The target was ribonuclease VapC from the Bacteroidota/Chlorobiota group.

Target sequence: MIVVDTDVVSAFWIRGGRTSVARQARKRDGDWVVPPLWRSEFRSVLRQYLVGGYVSLGQALWFAEKAEADLRGRERATGTADVLRLVERTGHSAYDCEYVALAEAEGARLVTGDRTVARLFPTTAVLLEDFAAGG

Starting nanobody, numbered sequentially along the chain: QVQLQESGGGLVQAGGSLRLSCTYSGQTSSPILAGWFRQAPGKERETVATIAYFLDRTQYADAVKGRFTISRDNAKDTVYLEMNSLKPEDTAVYYCASTSDRYSNELFPNWGQGTQVTVSS

A model of the two together, with the target as the first chain:
């Protein structure tokens, strides 16, 4: 069981140049868990592509339906104290600290597309490409 | 806080080439969208090229199709604009912009300071 961030969910469902790496990560561990924040973040990714003219509304809805169906029952609450302790220690984004705090609470790795998160939390977080390669 | 820095601008003769670079510092995640924009004196800023990170797809203004190429190097946190067959009408300040912030109402909330490109006839 691993925690994944929105970059990983996006790479997996928004079919493009990073989808093969996301599929390799899924083969290694397909038991994905996310904080509820993922829904808003994923919709924001889709909004940017919709407004940017890269996808139609129908395509954006299809991506959202697939990701939401896949993650149904996979959302886990994140404790406020755990998040804010990480923010105090690192000064890093509360949004990213929510993913890290969840992974720490579950005793799991966070698989992330964010190099800064992987560097700030090296015992908990791992880059998608490194995880997919067996790291 | 994401900061963007353009480089590679300068003076070039018509028909020449330049490569612009845009490096992110203070970055937390890869951009969702990145792009190059330009503004000539007395004109509105216009889109030159954009790249959608997850789709790995590009879009170009009609005026630059076939001459300019946007690309990225995720390992270096850099977005490039390869400009070939340059024309005097390409003279402008070129800006890079990106979004890695999923919470902004602006499509491109983060902008560089700009780099001047001047194409002489």
């Amino acid at each position: 069981m691993i925690v994944v961030d929105t970059d990983v969910v996006s790479a997996f469902w928004i079919r493009g140049g990073r989808t093969s790496v996301a599929r390799q990560a899924r083969k290694r561990d397909g038991d994905w868990v996310v904080p509820p924040l993922w829904r808003s973040e994923f919709r924001s990714v889709l909004r940017q592509y919709l407004v940017g003219g890269y996808v139609s509304l129908g395509q954006a809805l299809w991506f959202a339906e697939k990701a939401e169906a896949d993650l149904r029952g996979r959302e886990r609450a994140t404790g406020t104290a755990d998040v804010l302790r990480l923010v105090e220690r690192t000064g890093h984004s509360a949004y990213d600290c929510e993913y890290v705090a969840l992974a720490e609470a579950e005793g799991a790795r966070l698989v992330t597309g964010d190099r800064t998160v992987a560097r700030l939390f090296p015992t908990t977080a791992v880059l998608l490409e490194d995880f997919a390669a067996g790291g | 806080q994401v900061q963007l820095q353009e480089s590679g601008g300068g003076l070039v003769q018509a028909g020449g080439s330049l490569r612009l670079s845009c490096t992110y510092s203070g970055q937390t995640s890869s951009p969702i969208l990145a792009g190059w924009f330009r503004q000539a004196p007395g004109k509105e800023r216009e889109t030159v090229a954009t790249i959608a990170y997850f789709l790995d797809r590009t879009q170009y203004a009609d005026a630059v199709k076939g001459r300019f190429t946007i690309s990225r190097d995720n390992a270096k946190d850099t977005v490039y604009l390869e400009m070939n067959s340059l024309k005097p009408e390409d003279t402008a300040v070129y800006y890079c912009a990106s979004t890695s912030d999923r919470y902004s109402n602006e499509l491109f909330p983060n902008w560089g300071q700009g780099t001047q490109v001047t194409v002489s006839s």

All structures and binding effects below were computed and are not experimental findings.

## Candidate 1: Tyr53Glu

Binder Tyr53, in CDR2, lay against target Arg18 and made a backbone hydrogen bond to target Tyr49. With Tyr53Glu, predicted association was favored over the starting nanobody, and this became the working design. Glu53 hydrogen-bonded to the backbone of target Gly17, while binder Phe54 reached target Val55 and Phe63 and binder Leu55 paired backbones with target Arg15. The carboxylate may have anchored CDR2 in a better-fitting arrangement.

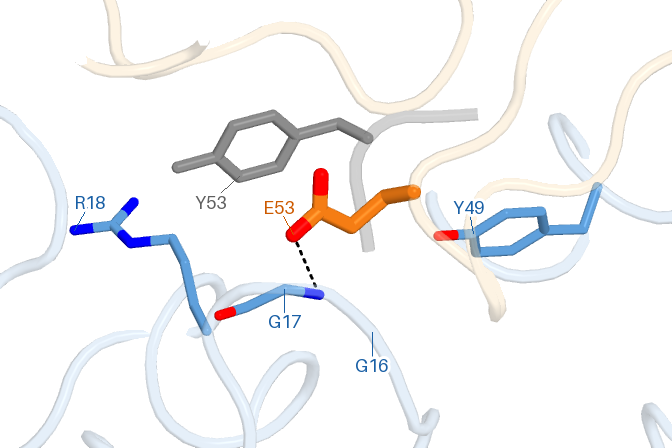
Tyr53Glu near target Gly17, Arg18 and Tyr49, with the old side chain gray, the new one orange and target residues blue. Dashes in these pictures mark polar contacts in a single prediction; some don't hold up in repeat predictions, and the text doesn't count them.

## Candidate 2: Thr50Gly and Arg102Asn

Binder Thr50 (CDR2) hydrogen-bonded to target Tyr54, and binder Arg102 (CDR3) formed salt bridges with target Asp7 and Glu41. The predicted effect of the mutations was favorable, and both entered the working design. Gly50 kept a backbone bond to Tyr54, whose backbone now also bonded to binder Arg57. Asn102 gave up the salt bridges but touched target Ser44 and hydrogen-bonded to target Gln48. Neither mutation could be credited alone.

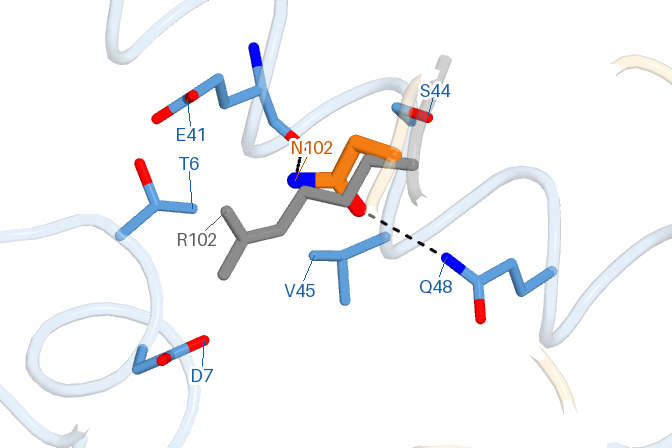
Arg102Asn near target Asp7, Glu41, Ser44 and Gln48.

## Candidate 3: Thr28Tyr and Glu53Phe

Binder Thr28 (CDR1) contacted target Asp114, Arg115 and Thr116, while Glu53 bonded to target Gly17. The pair was predicted to hurt binding severely and was discarded. Tyr28 only grazed Asp114, Phe53 lacked the Gly17 bond, and binder Phe54 left target Val55 and Phe63. Either loss of a polar anchor could have been responsible.

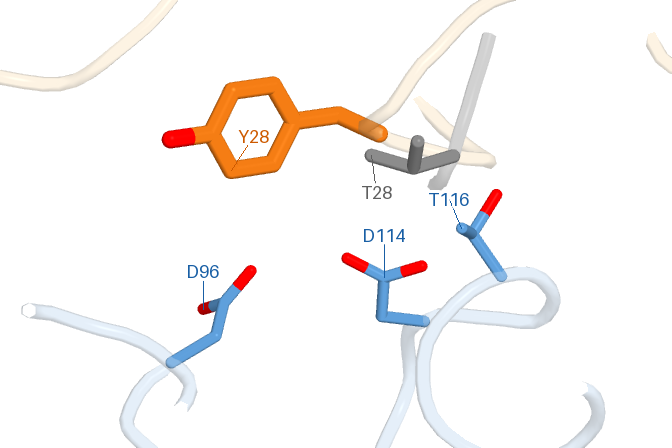
Thr28Tyr near target Asp96, Asp114 and Thr116.

## Candidate 4: Thr28Arg and Glu53Gln

The same binder residues, contacting target Asp114 to Thr116 and Gly17, were given polar replacements. In the model, this variant performed far worse than the working design. Arg28 formed a salt bridge with target Asp96, but the pose shifted, Gln53 lacked the Gly17 bond, and binder Phe54 again left target Val55 and Phe63. The new charge pair evidently did not compensate.

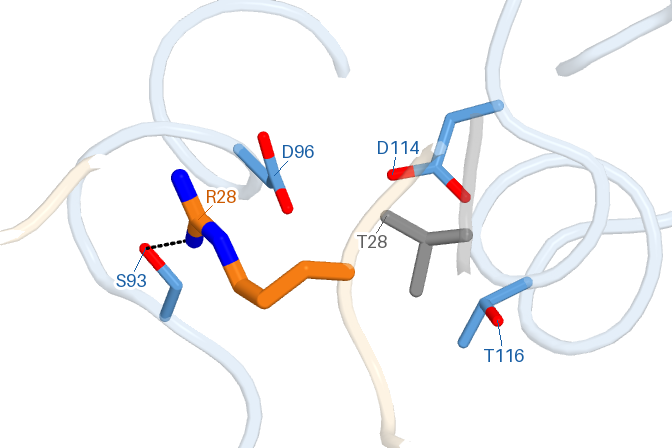
Thr28Arg near target Asp96, Asp114 and Thr116.

## Candidate 5: Ser29Ala and Leu55Met

Binder Ser29 (CDR1) hydrogen-bonded to target Asp7, and binder Leu55 (CDR2) rested against target Arg15 and paired with its backbone. The variant was predicted to bind about equally well and was not adopted. Ala29 lost the Asp7 bond, whereas Met55 preserved both Arg15 interactions. The serine hydroxyl appeared dispensable, unless the two effects canceled.

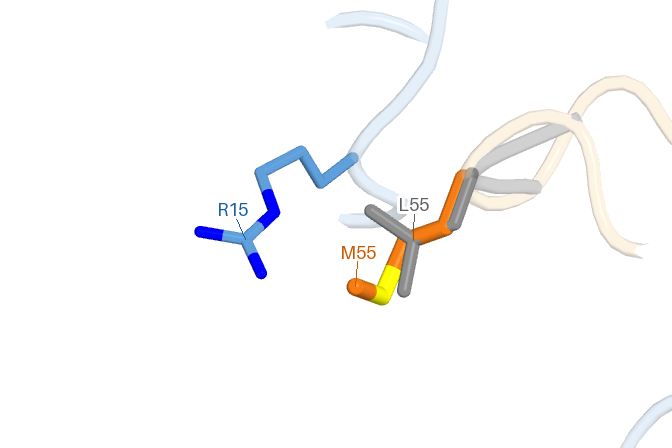
Leu55Met beside target Arg15.

## Candidate 6: Ala52Glu and Asn102Leu

Binder Ala52 (CDR2) sat against target Tyr49 and Tyr54, and Asn102 engaged target Ser44 and Gln48. Predicted association for the double mutant was strongly disfavored relative to the working design. No reliable pose emerged, so new contacts could not be assigned. A charge crowded against two aromatic rings and a leucine in a polar site were both plausible causes.

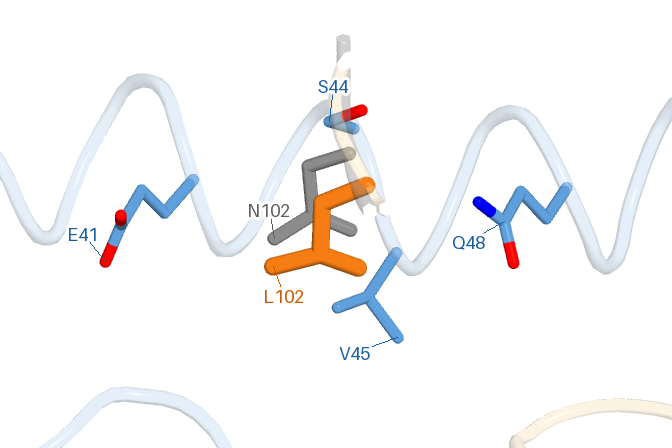
Asn102Leu near target Glu41, Ser44, Val45 and Gln48.

## Candidate 7: Gly50Met and Thr58Ile

In CDR2, Gly50 made a backbone bond to target Tyr54, which binder Thr58 only brushed. The computed effect of the mutations was highly detrimental, and they were dropped. Met50 added contact with Tyr54 and Ile58 remained peripheral, while binder Thr28 lost contacts with target Asp114 to Thr116. Added bulk may have disturbed the fit, although local contacts did not explain the penalty.

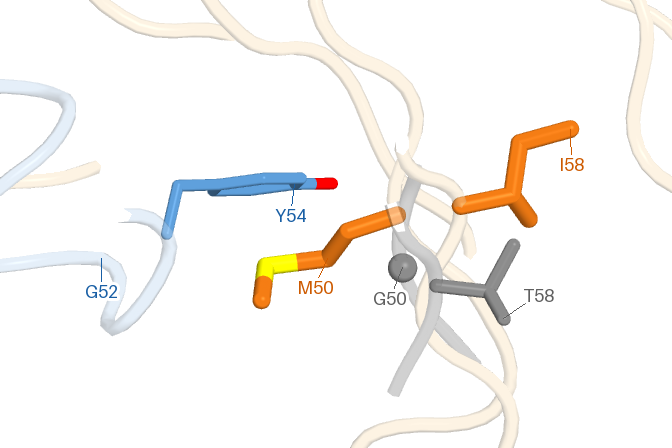
Gly50Met and Thr58Ile near target Gly52 and Tyr54.

## Candidate 8: Glu53Pro

Binder Glu53 hydrogen-bonded to the backbone of target Gly17. Proline here was predicted to hurt binding and was not kept. Pro53 made no lasting target contact, and binder Phe54 moved from target Ile14 toward Gly17 and Arg18. Losing the carboxylate and constraining the backbone probably reshaped CDR2.

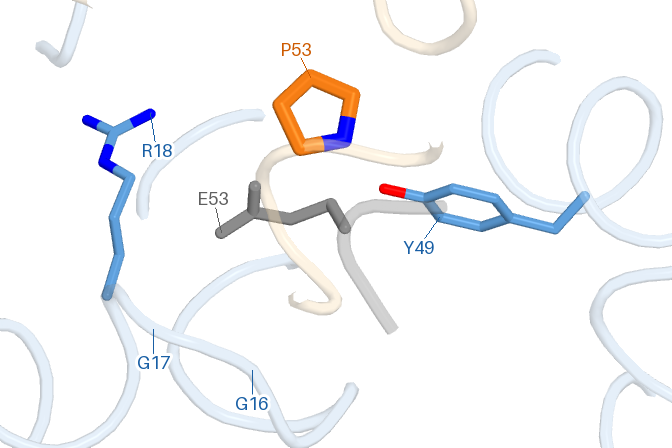
Glu53Pro near target Gly17, Arg18 and Tyr49.

## Candidate 9: Leu107Tyr

Binder Leu107, in CDR3, lay against target Gln48 and Val51. The Leu107Tyr variant was predicted to perform worse than the working design. Tyr107 kept both contacts and added hydrogen bonds to the backbones of target Gln48 and Gly52, but binder Thr28 lost target Arg115 and Thr116. The ring may have been too bulky, since the local contacts alone suggested no loss.

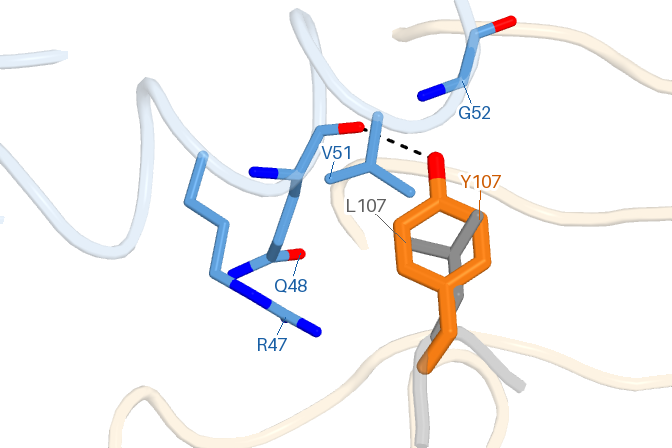
Leu107Tyr near target Gln48, Val51 and Gly52.

## Candidate 10: Leu107Gly

This mutation removed the binder side chain covering target Gln48 and Val51. The variant was expected to bind far worse and was rejected. Gly107 had no persistent contact with the target, suggesting that nonpolar coverage of this helical surface mattered.

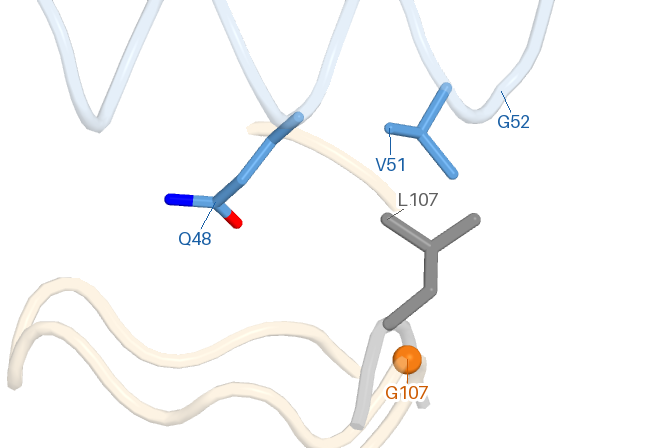
Leu107Gly near target Gln48 and Val51.

## Candidate 11: Thr99Leu

Binder Thr99, in CDR3, both touched and hydrogen-bonded to target Gln48. With Thr99Leu, modelled association was strongly disfavored relative to the working design. Leu99 still touched Gln48 but could not bond to it, probably leaving the amide poorly satisfied.

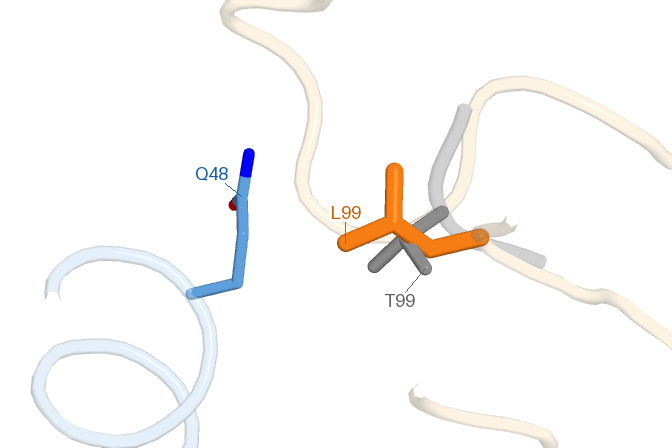
Thr99Leu beside target Gln48.

## Candidate 12: Phe54Leu

Binder Phe54, in CDR2, nestled among target Ile14, Arg15, Tyr49, Val55 and Phe63. The predicted effect of Phe54Leu was detrimental, so phenylalanine was retained. Leu54 reached only Ile14 and Tyr49, apparently too small to fill this largely hydrophobic pocket.

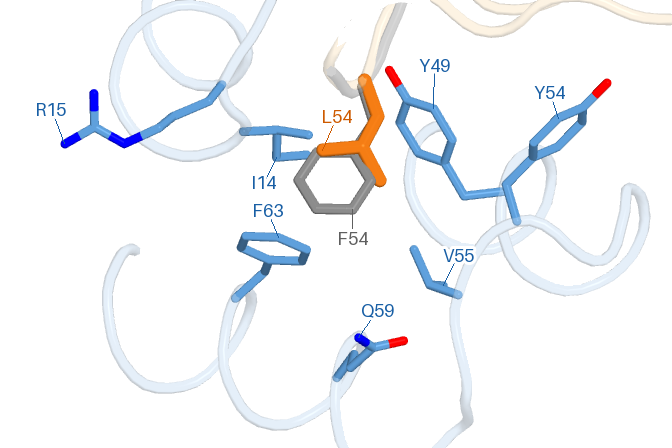
Phe54Leu among target Ile14, Arg15, Tyr49, Val55 and Phe63.

## Candidate 13: Thr99Met

Binder Thr99, the hydrogen-bonding partner of target Gln48, was replaced with flexible methionine. The mutation was computed to hurt binding greatly and was discarded. Like leucine, Met99 touched Gln48 without bonding to it, despite new bonds from binder Asn102 to target Ser44 and Val45. Both results pointed to a need for the hydroxyl, a small side chain, or both.

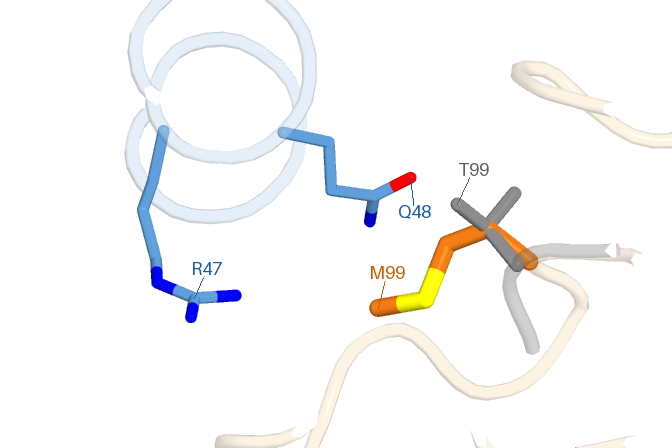
Thr99Met near target Arg47 and Gln48.

## Candidate 14: Leu55Gln

Binder Leu55 met target Arg15 through both side chain and backbone. The Leu55Gln variant was predicted to perform on par with the working design, which stayed unchanged. Gln55 kept only the backbone bond, implying that the side-chain contact contributed little.

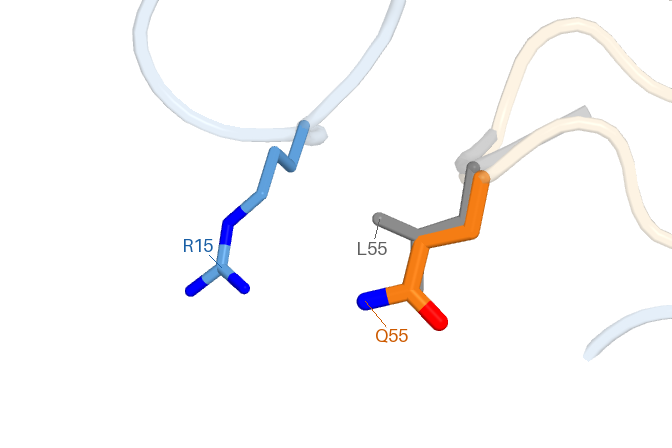
Leu55Gln beside target Arg15.

## Candidate 15: Leu55Ile

The same binder leucine, adjoining target Arg15, was exchanged for its β-branched isomer. This variant was expected to bind about equally well and was not adopted. Ile55 left Arg15 for target Ile14, Tyr49 and Phe63, while binder Phe54 moved toward target Asp7 and Ser10. Isoleucine may have stood in for Phe54 in the pocket, offsetting the lost contacts.

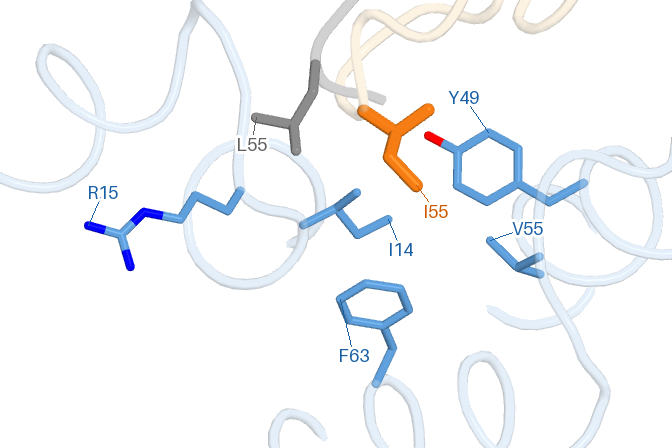
Leu55Ile near target Ile14, Arg15, Tyr49 and Phe63, with the old binder superimposed on the new pose.

## Candidate 16: Glu53Tyr

Binder Glu53, bonded to target Gly17, was returned to tyrosine. Predicted association was disfavored relative to the working design, so glutamate stayed. Tyr53 made only a backbone bond to target Tyr49, and binder Phe54 withdrew from target Val55 and Phe63. This reversal supported the inference that Glu53 helped seat its neighbor.

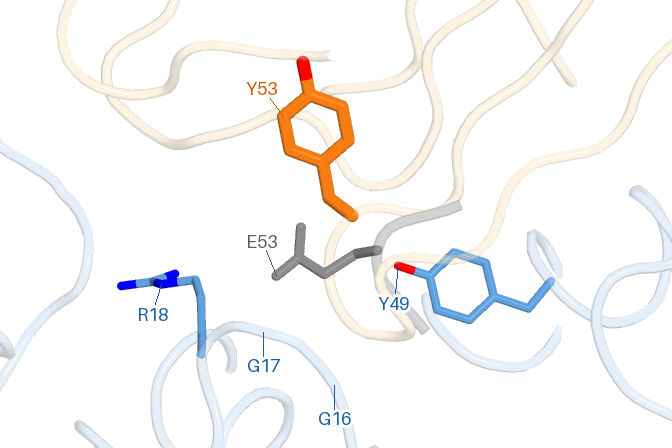
Glu53Tyr near target Gly17, Arg18 and Tyr49.

## Candidate 17: Leu107Val

Binder Leu107 spanned target Gln48 and Val51. The modelled effect of shortening it to valine was detrimental, and leucine was kept. Val107 reached Val51 alone. Together with the glycine and tyrosine results, this suggested that leucine was about the size the site accommodated best.

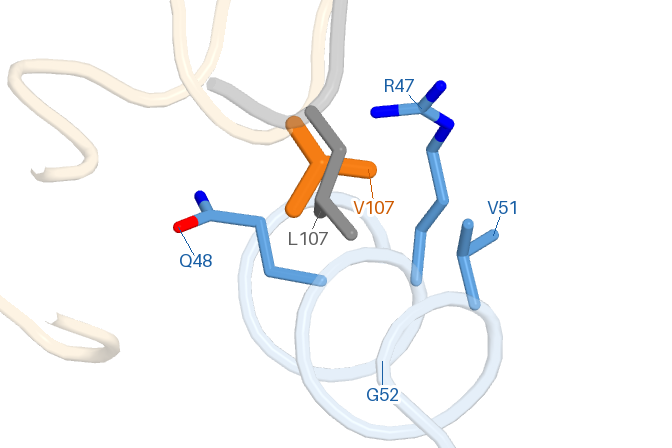
Leu107Val near target Gln48 and Val51.

## Candidate 18: Ile32Tyr and Asn102Lys

Binder Ile32 (CDR1) lay against target Val45, Gln48 and Tyr49, while Asn102 engaged target Ser44 and Gln48. The pair was predicted to help binding and became part of the working design. Tyr32 kept the isoleucine's contacts, reached target Ser10 and hydrogen-bonded to target Asp7. Lys102 formed a salt bridge with Asp7 and lay along target Thr6, Glu41 and Val45. Both plausibly complemented this acidic patch, but their contributions were not separated.

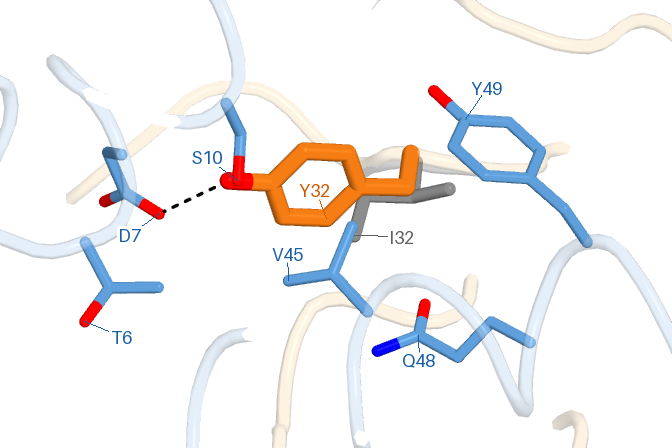
Ile32Tyr near target Asp7, Ser10, Val45, Gln48 and Tyr49.

## Final design and target preferences

Candidate 18 was the best overall, with a confidently modelled interface and far better predicted binding than the starting nanobody. Its net mutations were Ile32Tyr, Thr50Gly, Tyr53Glu and Arg102Lys.

Final sequence: QVQLQESGGGLVQAGGSLRLSCTYSGQTSSPYLAGWFRQAPGKERETVAGIAEFLDRTQYADAVKGRFTISRDNAKDTVYLEMNSLKPEDTAVYYCASTSDKYSNELFPNWGQGTQVTVSS

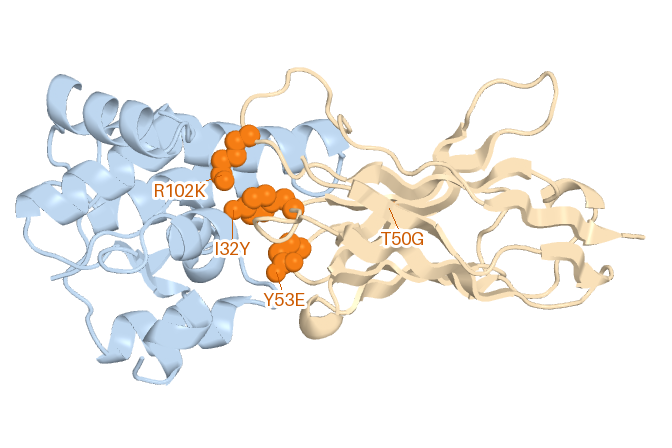
The final complex, with the target pale blue, the binder pale orange and side chains differing from the start as orange spheres.

In CDR2, the predictions favored glutamate at binder position 53 to engage target Gly17, and phenylalanine at 54 to fill the pocket formed by target Ile14, Tyr49, Val55 and Phe63. The best designs had small residues at binder positions 50 and 52, beside target Tyr54, whereas position 55 tolerated several side chains. In CDR3, the predictions favored a small hydrogen-bonding residue at 99 for target Gln48, and leucine at 107 over target Gln48 and Val51. Binder Tyr32 and Lys102 were favored together near target Asp7, although a positive charge at 102 did not appear essential.

The predictions argued against aromatics or proline at binder position 53, a smaller residue at 54, larger hydrophobic residues at 99, and shrinking or enlarging Leu107. Bulky replacements at binder positions 28, 50 and 52 also fared poorly, but were examined only alongside other mutations.